# Reshaping a helical minibinder against a surface-adhesin protein E-like domain

The starting design was an 83-residue helical minibinder that lay against its target mainly through helix 4. That helix crossed a sheet bearing the target's M94, L97 and F99, then ended near the target's T127, S128 and T129. Helix 1 ran beside the target loop carrying S122 and M124, while helix 3 and the loop after it leaned on the target's V72.

The target was a surface-adhesin protein E-like domain-containing protein from an Actinomycetota bacterium.

Target sequence: MVLLLLLVSMNVLAELNKAFESADGFAEWSSVFESVDGNETIYVDFKSIRKIGNNKVELWYLLDFKKTQQSVNYSYLSSVMHDEFDCDKKIIHMLNLSFYSANMRSGEVVWSNSNIKEKPQSIMVGTSTETVFKLACGKK

Starting binder: MKEEIKKFIEEFKEALEEHGIDADAFFEIFEEALESDDDDESDYVEALAELFGDVDDDVEVLIVKLKRSIREIKQLLAAEEEQ

Here is the predicted structure of the unmutated complex.
Amino acid sequence: MVLLLLLVSMNVLAELNKAFESADGFAEWSSVFESVDGNETIYVDFKSIRKIGNNKVELWYLLDFKKTQQSVNYSYLSSVMHDEFDCDKKIIHMLNLSFYSANMRSGEVVWSNSNIKEKPQSIMVGTSTETVFKLACGKK
Amino acid sequence: MKEEIKKFIEEFKEALEEHGIDADAFFEIFEEALESDDDDESDYVEALAELFGDVDDDVEVLIVKLKRSIREIKQLLAAEEEQ
Repeated sequence: MVLLLLLVSMNVLAELNKAFESADGFAEWSSVFESVDGNETIYVDFKSIRKIGNNKVELWYLLDFKKTQQSVNYSYLSSVMHDEFDCDKKIIHMLNLSFYSANMRSGEVVWSNSNIKEKPQSIMVGTSTETVFKLACGKK
Repeated sequence: MKEEIKKFIEEFKEALEEHGIDADAFFEIFEEALESDDDDESDYVEALAELFGDVDDDVEVLIVKLKRSIREIKQLLAAEEEQ
């Protein structure tokens, strides 16, 4: 009886550990790249990585900046990307782009586009985009 | 690296032409941005805004993709000089 209760408890504990590790700071705010000048840091939400078939993965990740960034109409300190990667062809396709007025996805959403019409694009070797790609696709 | 940048240019040229933008004028701005020691992105973003004309949500995406590519290329070049 005690041994059976321990076995049941171990199964529940293992499931909770998986959920707990997924909810850990690594899964939510994991730094994976910092630019040489220190202005840009990229964070990946590892819990968001999903396979969507045909060697494609999607994820959410964040670019955080020390210096205020300017697009044409907007100023922001962080941006959030929802991207799709083709792991075989090494192609990135943007699905969603959002600008935030403060660091680390805080403050207000200054602008967002969830209907991106731009075509998928090749990923350059040695870039920060390739770093995110390798992590999402599980490549070395 | 040269081949990767060439491929980026060819792909981005297609996107520019789909928006009716003069690719030669664009690449003059792009080349100046890459050669600049100035970290101030506002100068070339303003030049791009003038070239694009009406800036809608689709053009904003193009500018963000360009800004990211310029940062990535500058970082690669900076890493080479530290060796």

All structures and outcomes here came from computational prediction, and real binding may differ. Each round made substitutions in the working design, the best binder up to that point, and was judged against it.

## Round 1: A49->E and E72->D

The predicted effect of this pair was a probable impairment. In helix 4, the binder's E72 had hydrogen-bonded to the target's S128 and T129. Aspartate, one carbon shorter, kept S128 but lost T129. The new E49 in helix 3 still touched the target's V72, though a charge may suit that greasy neighbor poorly. The starting binder remained the working design.

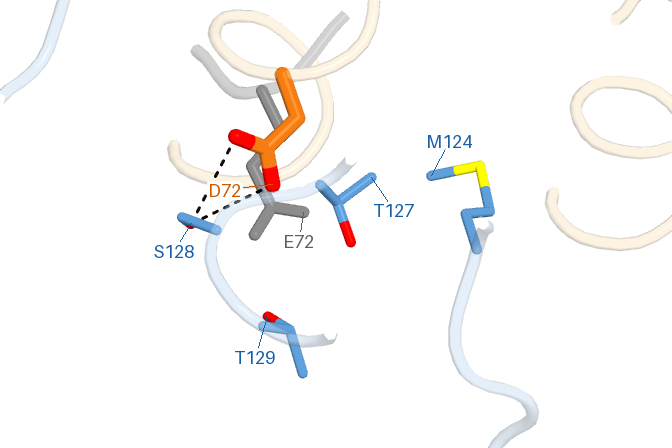
E72->D beside the target's T127, S128 and T129, with the old side chain gray, the new one orange and target residues blue. In every panel, a dashed line is a polar contact in that particular model; the text follows the consensus of the predictions, so the two can differ.

## Round 2: E41->R and D57->E

In the model, these substitutions appeared to compromise binding. The binder's D57, early in helix 4, had hydrogen-bonded to the target's W111 and, through the backbone, N113. Glutamate only rested against W111. R41 found no steady partner, and helix 3 lost its packing on the target's V72, which may also have mattered. Neither change was kept.

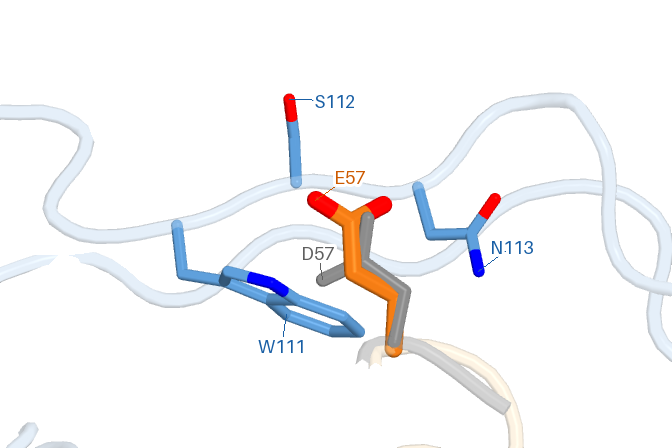
D57->E with the target's W111, S112 and N113.

## Round 3: I5->L and D57->A

The computed verdict was a roughly equivalent binder. Leucine in helix 1 grazed the target's M124, as isoleucine had. Alanine gave up the hydrogen bonds to the target's W111 and N113, which suggests that those bonds were dispensable and did not by themselves explain round 2. The working design stayed unchanged.

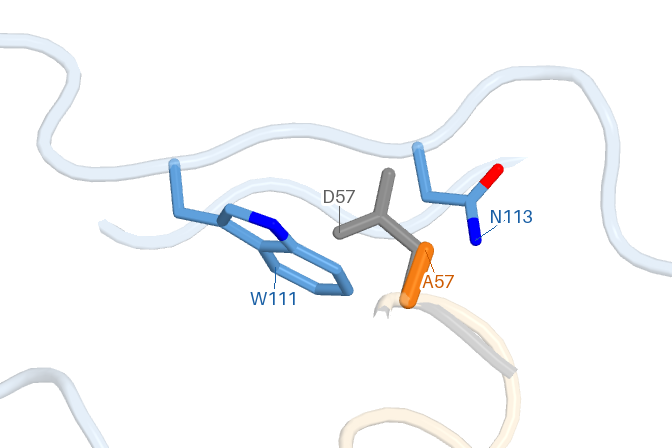
D57->A near the target's W111 and N113.

## Round 4: V55->I and R71->H

This variant was predicted to bind less tightly than the working design. In helix 4, the binder's R71 had formed a salt bridge with the target's E40 and lain against its F65. Histidine, shorter and mostly uncharged, managed only a hydrogen bond to E40. Since the binder's loop residue I55 still packed on the target's V72, losing arginine seems the likelier cause. Both were dropped.

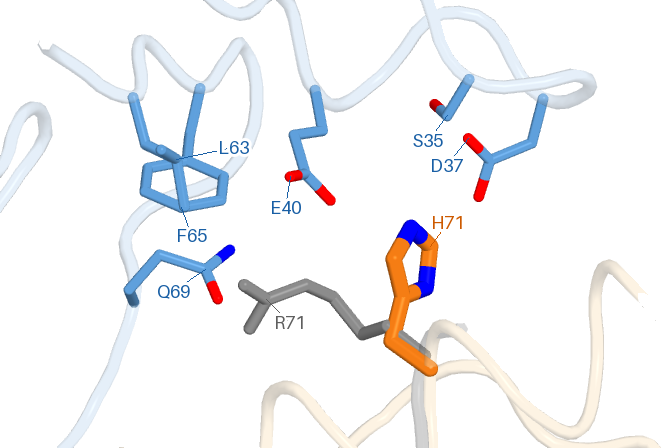
R71->H among target residues including E40 and F65.

## Round 5: F8->Y and E11->K

With these helix 1 substitutions, the modelled association was weaker. Tyrosine met the target's M124 just as phenylalanine had. Lysine, however, lost glutamate's hydrogen bonds to the side chain and backbone of the target's S122, plausibly because it cannot accept them. The pair was set aside.

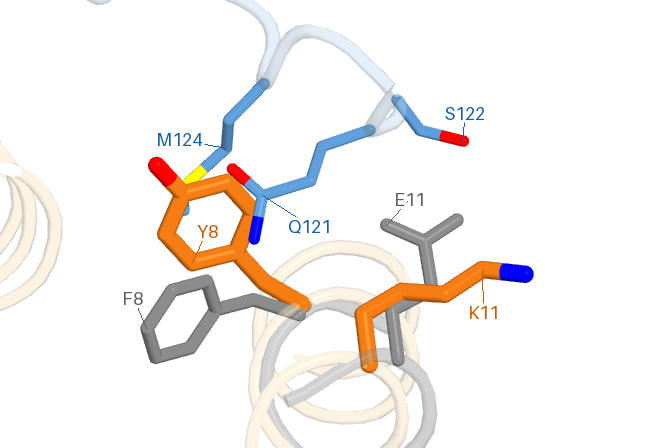
F8->Y and E11->K beside the target's Q121, S122 and M124.

## Round 6: D39->S and E72->D

The prediction here was a probable wash. Serine removed a binder loop charge that had paired with the target's K67 but also sat near its like-charged D37. The binder's D72 bonded to the target's T129 this time and missed S128. A new salt bridge between the binder's K65 and the target's E118 may have compensated. Nothing was carried forward.

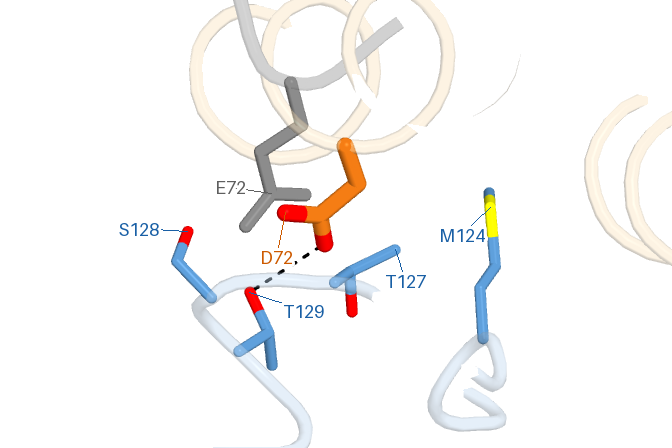
E72->D with the target's T127, S128 and T129.

## Round 7: E11->L and E72->H

Together these appeared to weaken predicted binding. The binder's L11 packed on the target's S122 and M124, but its side chain could not hydrogen-bond. The binder's H72 touched the target's T127 without bonding to S128 or T129. Both sites had traded polar interactions for simple contact, so either could have been responsible. The working design stood.

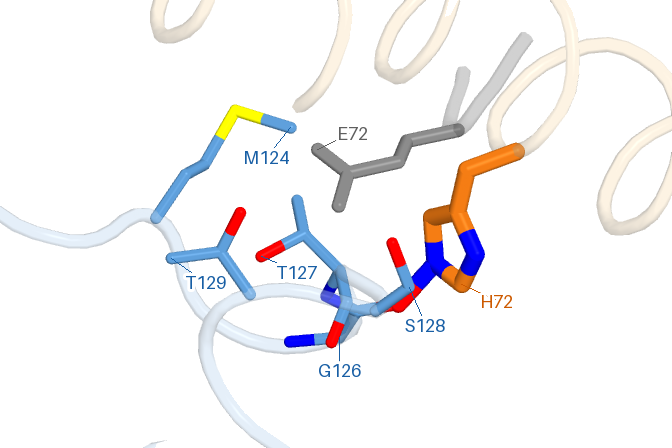
E72->H near the target's T127, S128 and T129.

## Round 8: E4->D and V64->F

The model's verdict was an improved binder. Midway along helix 4, the binder's V64 had touched the target's L97 and F99. Phenylalanine kept those and also reached the target's L63, S79, M81 and M94, apparently filling a largely hydrophobic hollow that valine had left partly empty.

In helix 1, D4 added a hydrogen bond to the backbone of the target's V125, so the credit cannot be assigned to the ring alone. Both substitutions entered the working design.

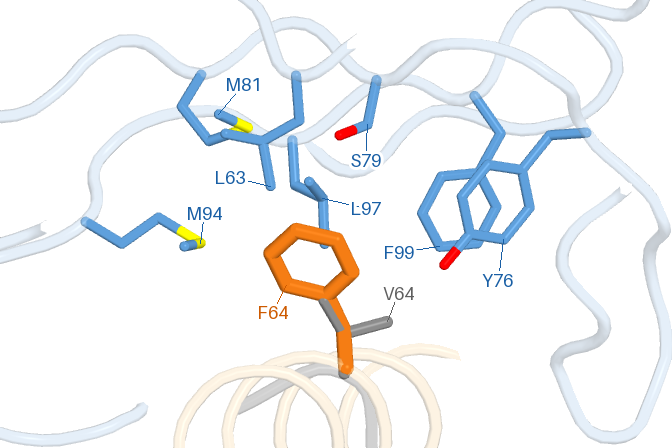
V64->F surrounded by the target's L63, S79, M81, M94, L97 and F99.

## Round 9: V45->A and V55->L

This variant was expected to bind far less tightly. Both binder valines had packed on the target's V72, and neither replacement did. Alanine was probably too small, while leucine branches differently and also lost a backbone hydrogen bond to the target's N73. The binder's A49 came away from V72 too, suggesting that a small hydrophobic cluster had loosened. The valines stayed.

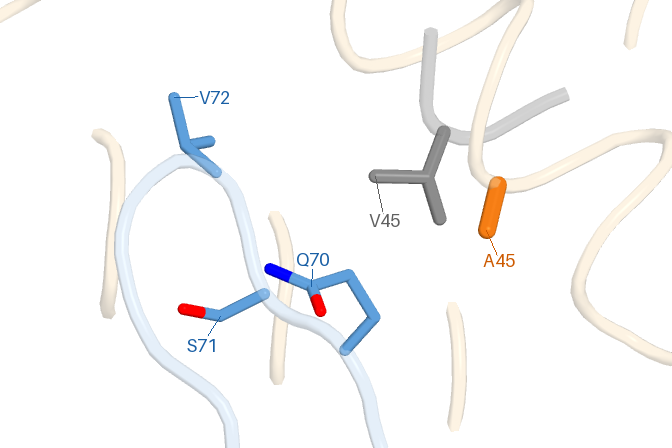
V45->A beside the target's Q70, S71 and V72.

## Round 10: F8->V and F12->H

The computed association was stronger than in the working design. In helix 1, the smaller V8 packed on the target's S122 as well as M124. H12 hydrogen-bonded to the target's Q121, which phenylalanine had only brushed.

The binder's I5 also settled onto M124, and its K65 bonded to the backbone of the target's K119. Removing bulk may have let helix 1 fit the loop better, though neither substitution was tested alone. Both were carried forward.

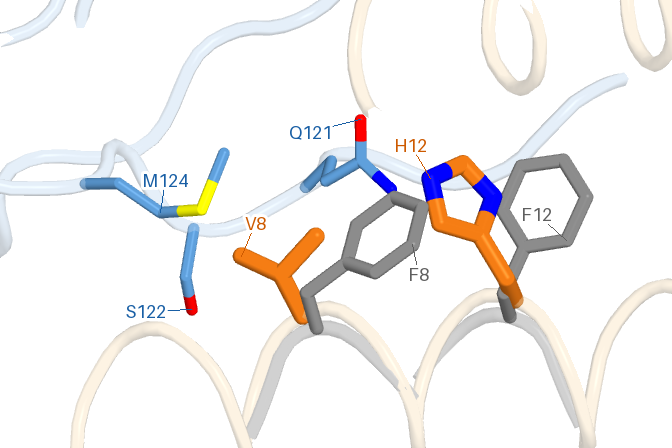
F8->V and F12->H facing the target's Q121, S122 and M124.

## Round 11: H12->N and F64->P

The predicted result was a severe impairment. Proline touched only the target's F99, leaving the rest of the hollow, and it tends to disrupt a helix because its backbone nitrogen cannot donate a hydrogen bond. The binder's N12 meanwhile lost the bond to the target's Q121. Both were discarded.

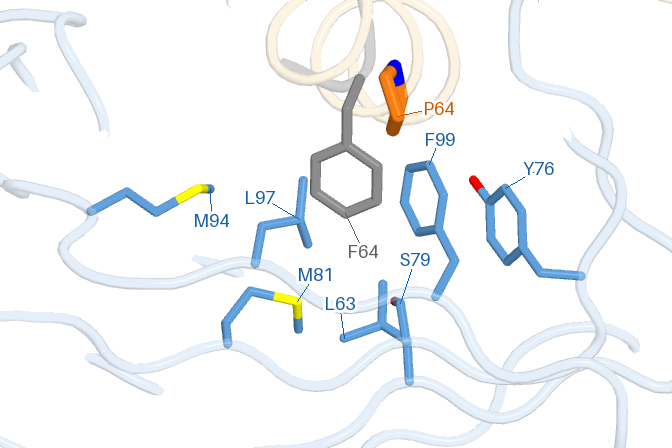
F64->P among the target's S79, M94, L97 and F99.

## Round 12: E72->K and I73->V

These helix 4 substitutions appeared to compromise modelled binding badly. Lysine lost the bonds to the target's S128 and T129. Those residues begin a helix, where exposed backbone NH groups generally favor a negative charge. The shorter V73 no longer reached the target's M124, and the binder's D4 and I5 lost it too. Neither substitution survived.

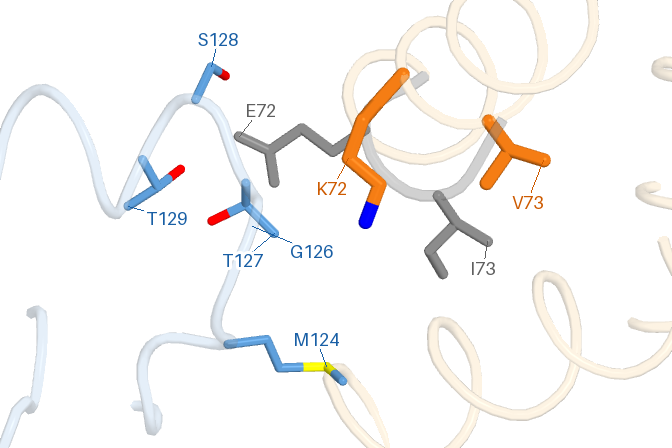
E72->K and I73->V near the target's M124, T127, S128 and T129.

## Round 13: K67->H and E72->D

The computed verdict was an impaired binder. In helix 4, the binder's K67 had reached the backbone of the target's Q70, and histidine lost that hydrogen bond. The binder's D72 held the target's S128 but not T129. Shorter reach at both sites may explain the result, and the working design was retained.

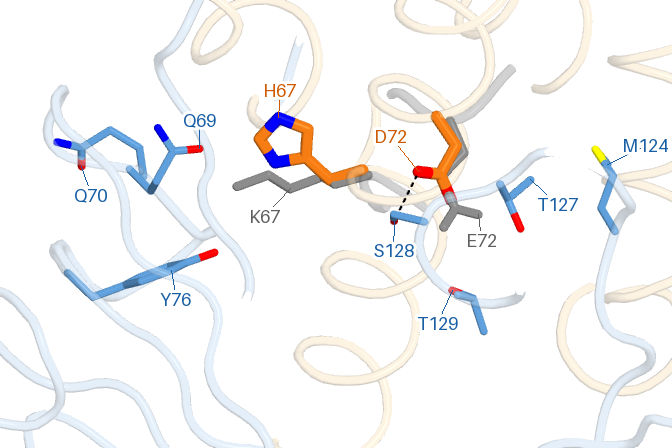
K67->H and E72->D with the target's Q69, Q70, S128 and T129.

## Round 14: K65->Q and E72->S

This pair was predicted to bind less tightly. Glutamine gave up the helix 4 lysine's bond to the backbone of the target's K119 and barely met its Q121. Serine can hydrogen-bond, but made no such bond to the target's S128 or T129, perhaps being too short. Neither was adopted.

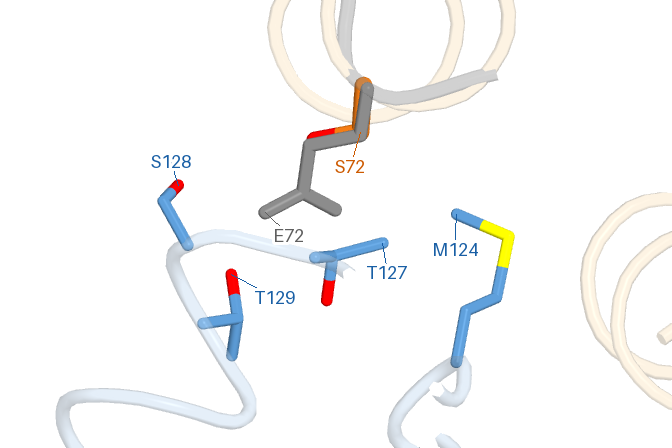
E72->S beside the target's T127, S128 and T129.

## Round 15: E41->L and S69->D

The modelled association was about as strong as before. The binder's E41 in helix 3 had only skimmed the target's Q69, and leucine made no lasting contact. In helix 4, D69 grazed the target's M124 much as serine had. Both positions seemed peripheral, and the working design did not change.

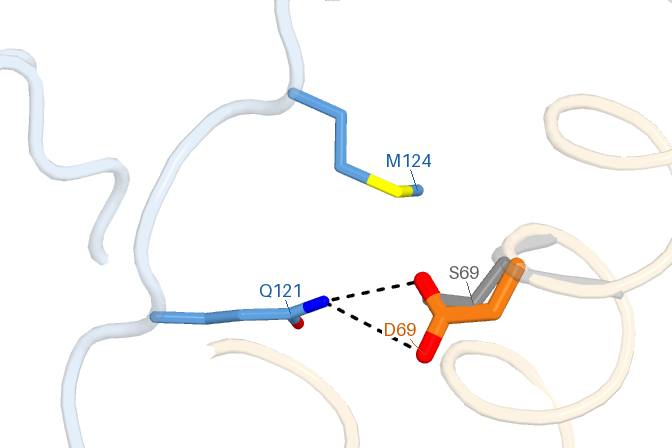
S69->D near the target's Q121 and M124.

## Round 16: E11->N and S69->G

The prediction was a probable wash. The binder's N11 lost the bond to the side chain of the target's S122 but kept the one to its backbone, suggesting that a neutral acceptor could serve. Glycine removed only marginal contacts. The binder's D4 and I5 slipped off the target's M124 without an evident net cost, which the contacts do not explain. Neither substitution was kept.

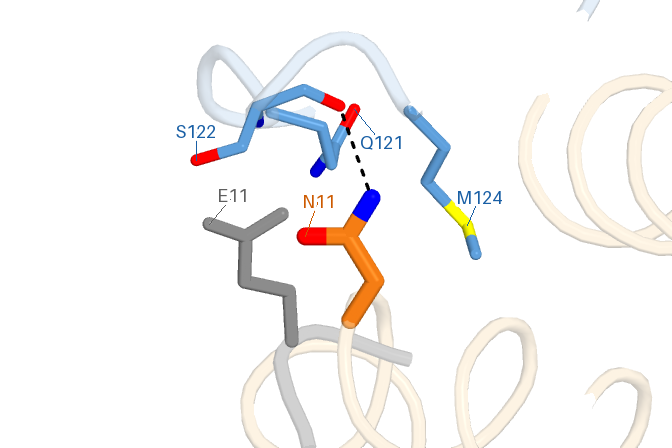
E11->N with the target's Q121, S122 and M124.

## The resulting design

The best design was the one from round 10, carrying E4->D, F8->V, F12->H and V64->F. It was predicted to bind far better than the starting binder, with a confidently modelled interface.

Final binder: MKEDIKKVIEEHKEALEEHGIDADAFFEIFEEALESDDDDESDYVEALAELFGDVDDDVEVLIFKLKRSIREIKQLLAAEEEQ

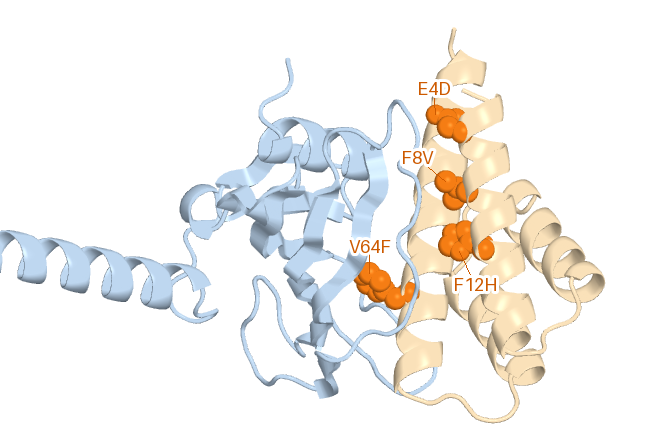
The whole final complex, with the target pale blue, the binder pale orange and side chains that differ from the start as orange spheres.

## What this target wants from a binder

Because substitutions came in pairs, these preferences are inferences. On helix 4, the predictions favored a large hydrophobic residue at binder position 64, with phenylalanine covering the target's M94, L97 and F99. Around it they favored long, charged side chains: K65 and K67 reaching target backbone, R71 pairing with the target's E40, and E72 bonding to its S128 and T129. The binder's R68 bonded to the target's Y61 and T129, and its E60 to the target's S71 and N73, but neither was varied.

On helix 1, the predictions favored D4 near the target's V125, a compact V8 on its M124, a hydrogen-bond acceptor at position 11 facing its S122, and H12 beside its Q121. They also favored keeping the binder's I73 against the target's M124, along with the valines at binder positions 45 and 55 near the target's V72. Binder positions 39, 41, 57 and 69 each tolerated at least one replacement.

The predictions argued most strongly against variants that put proline at binder position 64, reversed the charge at 72 while trimming 73, or replaced both of those valines.